The target was the ribosomal silencing factor RsfS from Eubacteriales.

Target sequence: MELNDRQIVELACKTLAEKKAVDIKIIEVVGMTDITDYFIVCSGRSMPQVKALCENLEEKMEENGVFARRKEGAETGRWIVIDYLNVVVHIFHHETREFYQLDKLWNNGNNVVDYGE

Starting nanobody, numbered sequentially along the chain: EVQLVESGGGLVQPGGSLRLSCAASGFTVFYYLVAWFRQAPGKEREGVSGIFTLLGRTYYADSVKGRFTISSDNAKNTVYLQMNSLRPEDTAVYYCARAAPGGPPGLSPENFAYWGKGTLVTVSS

Predicted starting complex, target first:
Amino acid sequence: MELNDRQIVELACKTLAEKKAVDIKIIEVVGMTDITDYFIVCSGRSMPQVKALCENLEEKMEENGVFARRKEGAETGRWIVIDYLNVVVHIFHHETREFYQLDKLWNNGNNVVDYGE
Amino acid sequence: EVQLVESGGGLVQPGGSLRLSCAASGFTVFYYLVAWFRQAPGKEREGVSGIFTLLGRTYYADSVKGRFTISSDNAKNTVYLQMNSLRPEDTAVYYCARAAPGGPPGLSPENFAYWGKGTLVTVSS
């Protein structure tokens, strides 16, 4: 059975949290753009950790039959974009996240949820 | 594979207009900085304009501000450069390019990893 979008978001966030990703945010972008339904934004504290987060996420997603349409940025570990169609995951090095502030830009006041506590 | 295909170049009189198109495949333009560069004979390639739709940012060289407008169409995965009030000094081969993710912002050609083959724009009376 295929996972629905919310199950994909939960699986991704759970995996990233288990691998110590920092400051995981879920941004619902339905109604703001038609390019996707969700952004997931998180950080690693080093470029190797960012790459490892990507590798671990892909592994867990593939075990559950979820495959990325496209992945880019993994070779540097500064900003990795993983496209799961209706869910797009952004894994940043913490310095790059601070520079671009994607989660602030896409925050409409009611559409951002912190994963975990 | 990443491909960028430019079109819309041609011969135009000074004061005229052209619209260039950059059709992209192998990536979604929404998520990346996509830019136009130009190279006139005997000169170095220079940045003209860029768009980073995810971040809501556009970039323009000072020499084209107010005359050129960059835009994107997500459904067609295409970036456009509308060039108005063209001058003879705008004559060049125009290239579309995509930046590597997470690099420095701006229009420095060394930060762009993928390039189209270019389209010639000639502005002549």

Everything said here about structures and binding comes from computational prediction, not from measurement.

## Step 1: F52R/P101S

The starting design served as the first reference, the best design so far. Its Phe52 (CDR2) lay against the target's Trp79, and its Pro101 (CDR3) against Glu72. With F52R/P101S, predicted binding was far weaker. No reliable complex emerged. Replacing an aromatic partner of Trp79 with a charge may have been costly, though the two changes could not be separated.

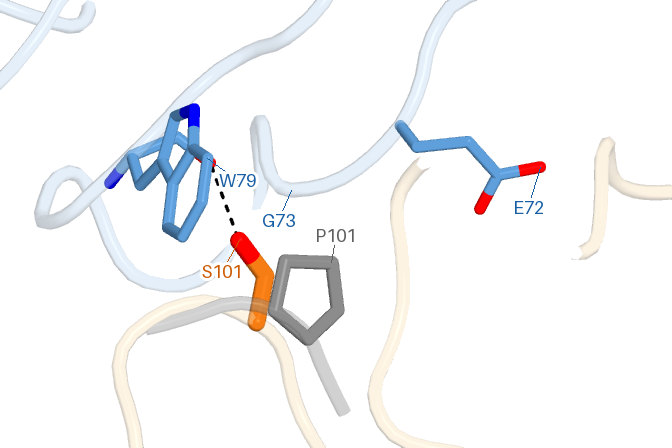
P101S near Glu72, Gly73 and Trp79, with the old side chain gray, the new one orange and target residues blue. In every panel, a dashed line is a polar contact in that particular model; the text goes by what most predictions agree on, which may be fewer bonds.

## Step 2: P101Y/P105I

Both changes replaced CDR3 prolines, which touched the target's Glu72 and Phe99, respectively. Computed binding went down sharply. Tyr101 met Gly73 and Thr76 instead, and Ile105 met Tyr100. The binder's Tyr32 gained a hydrogen bond to Glu72, while its Thr28 left Ile35. Removing both prolines may have disturbed the shape of the loop.

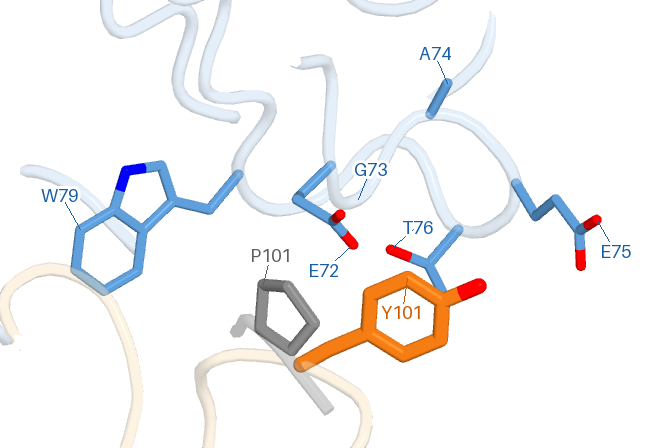
P101Y beside target residues Glu72, Gly73, Thr76 and Trp79.

## Step 3: F30Y/G102R

Phe30 (CDR1) rested on the target's Ile35 and Trp106, while Gly102 (CDR3) only brushed Arg78 and Trp79. The predicted effect was strongly negative, and the binder could not be placed with confidence. An arginine close to Arg78 might have brought crowding and charge repulsion, although neither change was tested alone.

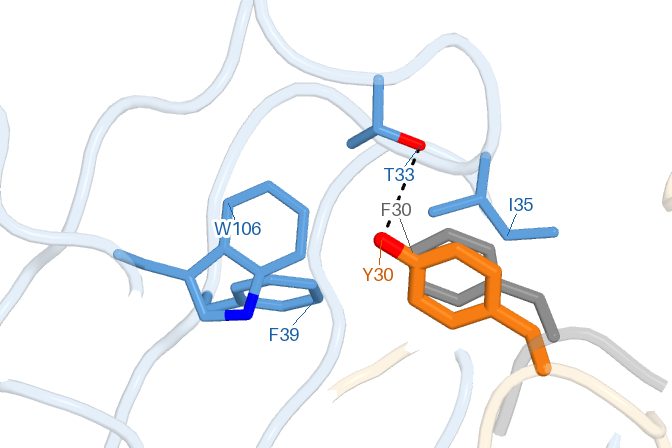
F30Y with target residues Thr33, Ile35, Phe39 and Trp106.

## Step 4: L54Y/R57L

In CDR2, Leu54 sat among the target's Phe39, Trp79, Leu102 and Trp106, with a backbone hydrogen bond to Trp106. Arg57 grazed Phe99 and Tyr100. These changes were predicted to weaken binding greatly. Tyr54 lay against Ile35, Phe39 and His90 and hydrogen-bonded to His90, but lost Trp79, Leu102 and Trp106. Leu57 hardly reached Leu105. The hydrophobic pocket probably suited leucine better than a longer ring with a polar tip.

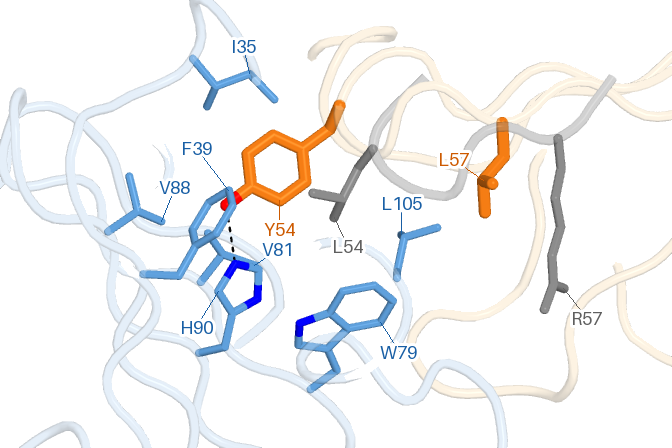
L54Y/R57L with target residues Ile35, Phe39, Trp79, His90 and Leu105.

## Step 5: L54Y/G102L

The pocket-filling Leu54 again became tyrosine, this time with leucine replacing Gly102 at the edge of the target's Arg78 and Trp79. Predicted binding was much weaker, with no trustworthy arrangement of the two proteins. Because Tyr54 had still allowed a defined complex in step 4, the side chain at 102 may have added a problem of its own.

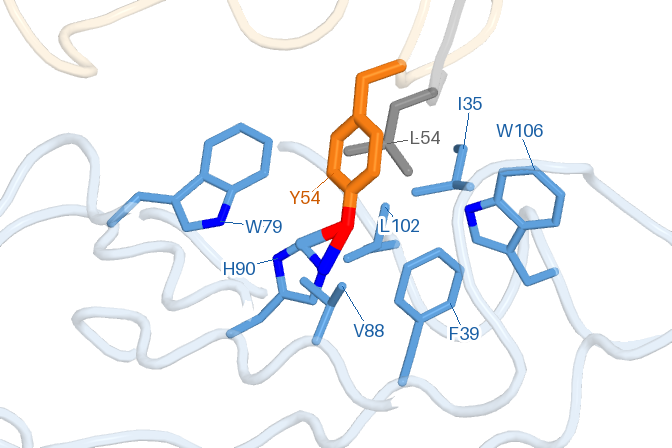
L54Y among target residues Phe39, Trp79, His90, Leu102 and Trp106.

## Step 6: T53P/R57K

Thr53 (CDR2) had no persistent contact, and Arg57 only skimmed the target's Phe99 and Tyr100. Computed binding stayed about level, and the reference was kept. Neither new residue engaged the target steadily, though the binder's Tyr31 picked up Val81. Both positions appeared peripheral enough to accept these replacements.

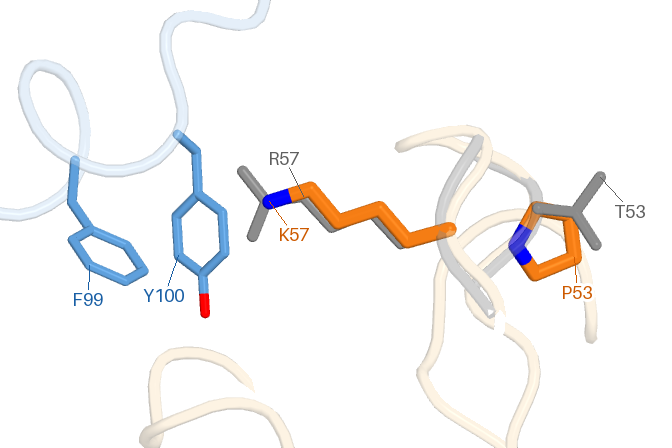
T53P/R57K near target residues Phe99 and Tyr100.

## Step 7: G26R/Y32A

In CDR1, the Gly26 backbone hydrogen-bonded to the target's Arg70, and Tyr32 leaned on Glu72. Predicted binding was stronger, and this variant became the reference. Arg26 scarcely touched Arg70 and Ala32 had no lasting partner, while Tyr31 gained Val81 and Thr28 lost Ile35. The contacts did not explain the gain, since Tyr31 had also reached Val81 in step 6 without benefit. Removing the large ring may have let CDR1 settle differently.

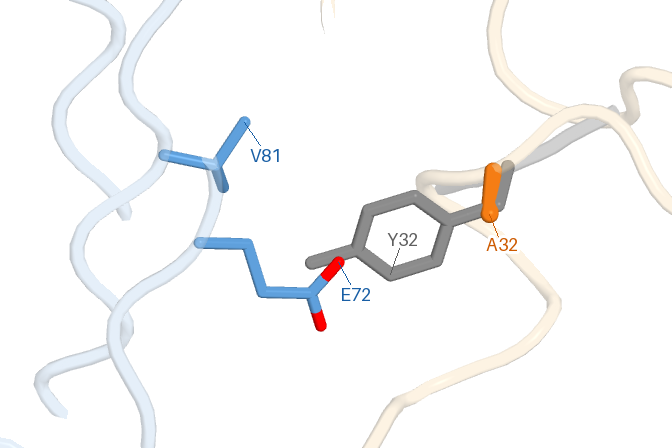
Y32A with target residues Glu72 and Val81.

## Step 8: F30H/R57H

Histidine replaced both Phe30, which contacted the target's Ile35 and Trp106, and Arg57, which in the new reference lay against Tyr100. Computed binding fell steeply, and no dependable complex was obtained. A smaller, more polar ring at 30 may have suited its hydrophobic neighbours poorly, but the change at 57 could also have contributed.

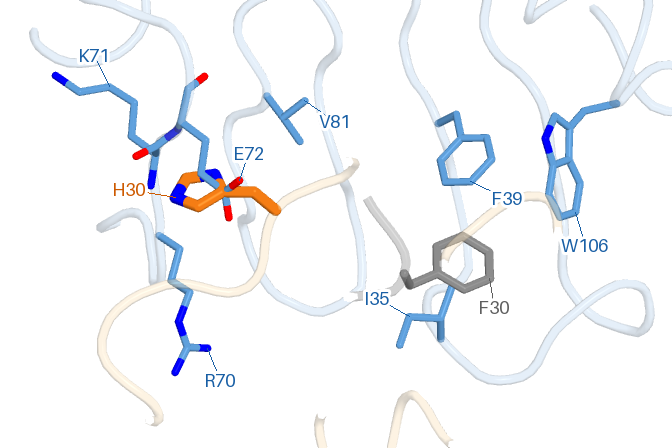
F30H laid onto the earlier design's pose, near target residues Ile35, Phe39 and Trp106.

## Step 9: F30Y/P101Q

Phe30 still touched the target's Ile35 and Trp106, while Pro101 now rested on Gly73. The pair was predicted to strengthen binding and was carried forward into a new reference. Tyr30 kept Ile35 and traded Trp106 for a hydrogen bond to Thr33. Gln101 kept Gly73 and extended to Trp79. Elsewhere, the binder's Phe27 gained Glu72, Leu55 lost Trp79 and Arg57 lost Tyr100. Either the new hydrogen bond or glutamine's reach might have helped. Tyrosine's acceptance here also cast suspicion on G102R in step 3, although the backgrounds differed.

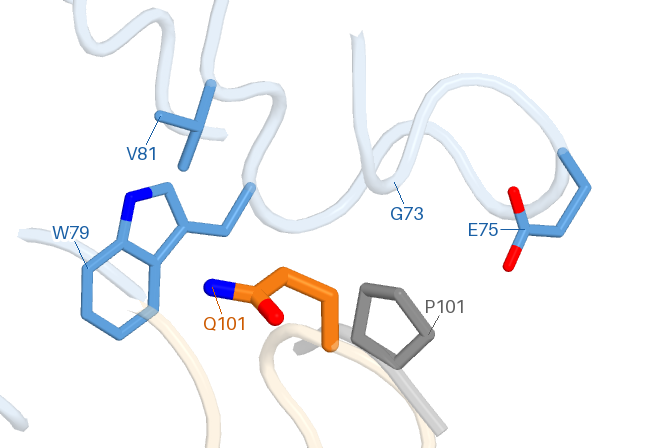
P101Q beside target residues Gly73, Glu75, Trp79 and Val81.

## Step 10: T28I/Y31W

In CDR1, Thr28 hydrogen-bonded to the target's Arg70, and Tyr31 nestled against Ile35, Phe39, Val81, Val88 and His90. The predicted effect was negative and large. Ile28 touched Arg70 but lacked a hydroxyl to bond with it, and Trp31 kept the hydrophobic partners but lost His90. The missing bond, a poorer fit of the larger ring, or both could have been responsible.

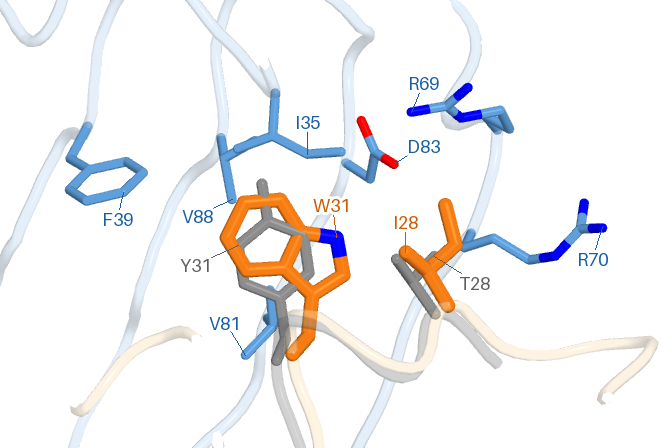
T28I/Y31W with target residues Ile35, Phe39, Arg70, Val81 and Val88.

## Step 11: Y31V/Y114R

Tyr31 covered the patch formed by the target's Ile35 and nearby strands, whereas Tyr114 (CDR3) just grazed Glu75. Computed binding went far down. Val31 retained only Val81, the binder's Tyr30 lost its bond to Thr33, and Arg114 remained marginal to Glu75. Valine was probably too short to span the patch.

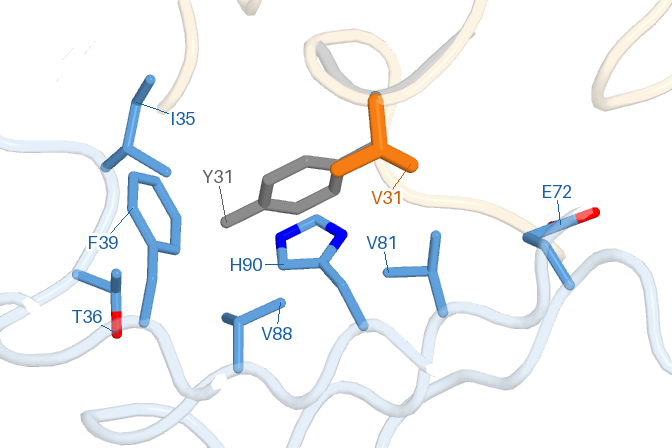
Y31V with target residues Ile35, Phe39, Val81, Val88 and His90.

## Step 12: F27W/L55Q

Phe27 (CDR1) lay against the target's Glu72, and Leu55 (CDR2) against the helical residues Tyr100 and Leu105. Predicted binding became far weaker, and the binder's placement was uncertain. A polar amide may have matched that nonpolar surface badly, or tryptophan may have crowded CDR1.

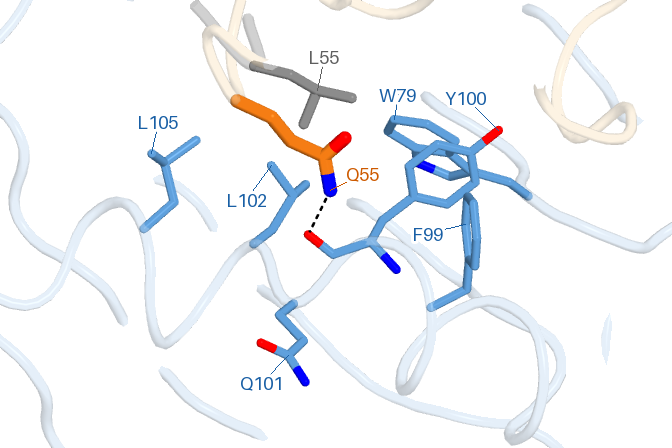
L55Q near target residues Trp79, Tyr100, Leu102 and Leu105.

## Step 13: L55Y/G102V

Leu55, the partner of the target's Tyr100 and Leu105, was changed along with Gly102, which lightly touched Arg78, Trp79, Thr96 and Tyr100. The combination was predicted to weaken binding severely. As with the earlier replacements of Gly102, no credible complex resulted, suggesting that the loop needed glycine's small size or backbone freedom.

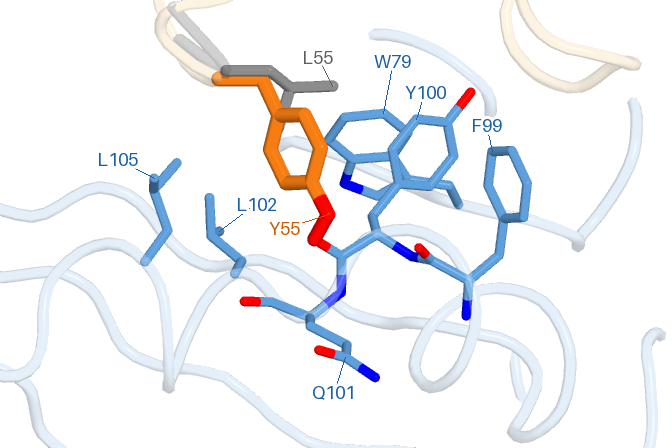
L55Y near target residues Trp79, Phe99, Tyr100 and Leu105.

## Step 14: F27L/L54Q

Phe27 contacted the target's Glu72, and Leu54 occupied the pocket of Phe39, Trp79, Leu102 and Trp106. Computed binding dropped a long way. Gln54 kept the backbone bond to Trp106 and bonded to His90, but gave up the hydrophobic packing, while Leu27 only skimmed Arg70 and Glu72. In CDR1, Thr28 and Tyr31 gained hydrogen bonds to Glu72 and Asp83, but Tyr30 lost Thr33 and Tyr31 lost Phe39. As in step 4, polar contacts apparently could not make up for a poorly filled pocket.

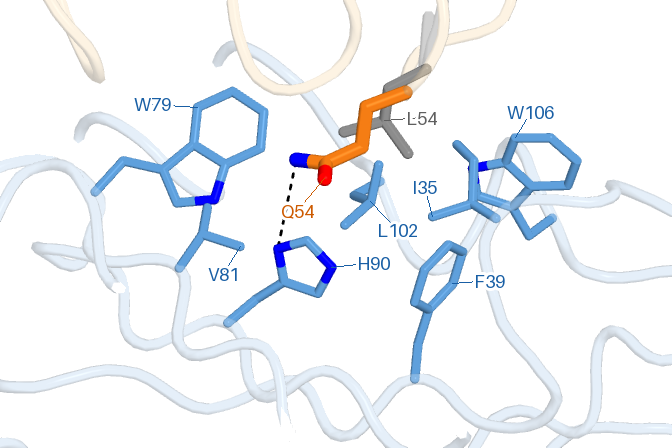
L54Q among target residues Phe39, Trp79, His90, Leu102 and Trp106.

## Step 15: L55Y/Y114K

Leu55, on the target's Tyr100 and Leu105, again became tyrosine, now paired with a change to Tyr114 at the fringe of Glu75. Predicted binding was weaker. Tyr55 kept both partners and added Trp79 and Leu102, the binder's Phe52 gained Tyr100, and Lys114 had no steady contact. These added contacts left the decline unexplained. It was milder than in step 13, consistent with an extra cost from G102V there.

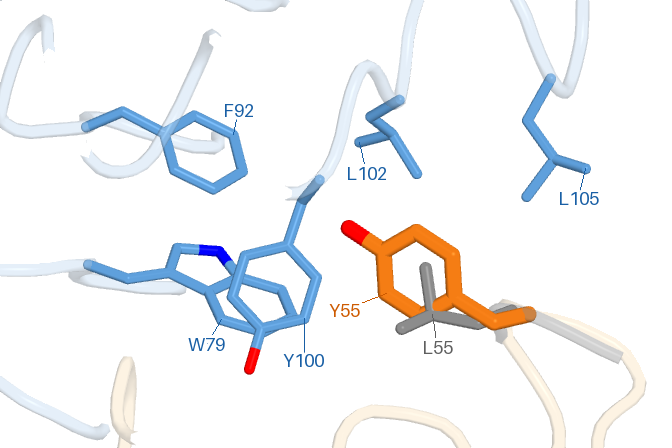
L55Y with target residues Trp79, Tyr100, Leu102 and Leu105.

## Step 16: Y30F/N111D

Tyr30 touched the target's Ile35 and hydrogen-bonded to Thr33, while Asn111 (CDR3) had no stable partner. The predicted effect was roughly neutral, so the reference stood. Phe30 exchanged the Thr33 bond for renewed contact with Trp106, and Asp111 stayed unengaged. The two rings seemed interchangeable, which pointed to P101Q as the likelier source of the gain in step 9, without isolating it.

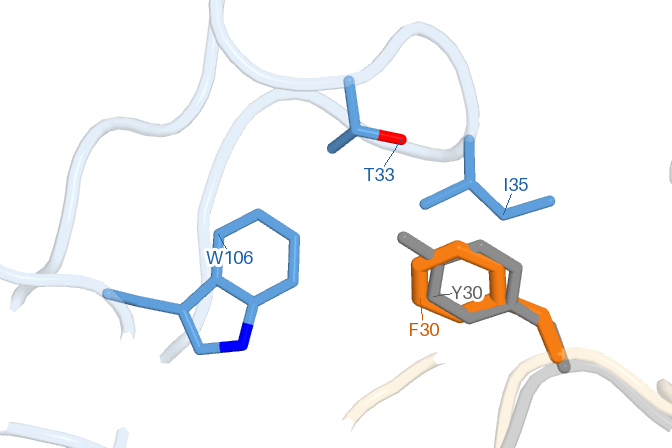
Y30F with target residues Thr33, Ile35 and Trp106.

## The final design

The best design was that of step 9, carrying G26R/F30Y/Y32A/P101Q. Its interface was modelled with confidence, and its predicted binding was far stronger than that of the starting nanobody.

Final sequence: EVQLVESGGGLVQPGGSLRLSCAASRFTVYYALVAWFRQAPGKEREGVSGIFTLLGRTYYADSVKGRFTISSDNAKNTVYLQMNSLRPEDTAVYYCARAAQGGPPGLSPENFAYWGKGTLVTVSS

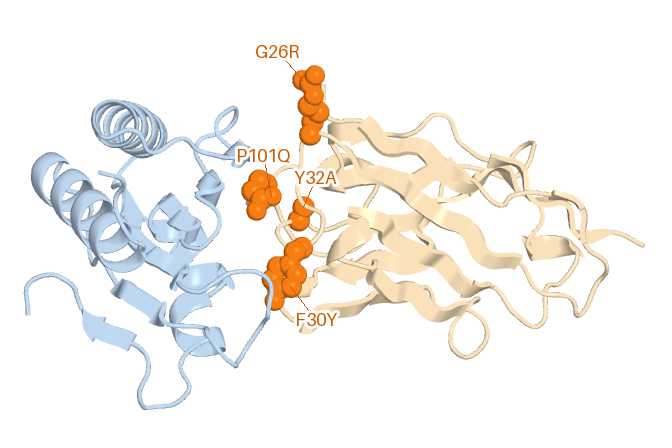
The whole final complex, with the target pale blue, the binder pale orange and side chains that differ from the start as orange spheres.

The predictions favored a binder that covered the target's hydrophobic surface with closely fitting side chains, though paired changes made each preference an inference. The core was Tyr31 over the target's Ile35, Phe39, Val81, Val88 and His90, and Leu54 in the pocket of Phe39, Trp79, Leu102 and Trp106. Around it, the favored designs had phenylalanine or tyrosine at 30 against Ile35, Phe52 against Trp79, and Leu55 against Tyr100 and Leu105. At the rim, Phe27 met Glu72 and Thr28 bonded to Arg70, while a large side chain at 32 was unnecessary. In CDR3, the predictions favored glutamine at 101 reaching Trp79, glycine at 102, a Gly103 backbone bond to Tyr100, and Pro105 on Phe99.

The predictions argued against adding a side chain at 102, enlarging or shrinking Tyr31, and replacing Leu54 or Leu55 with tyrosine or glutamine. Extra hydrogen bonds were not favored when they came at the expense of hydrophobic packing.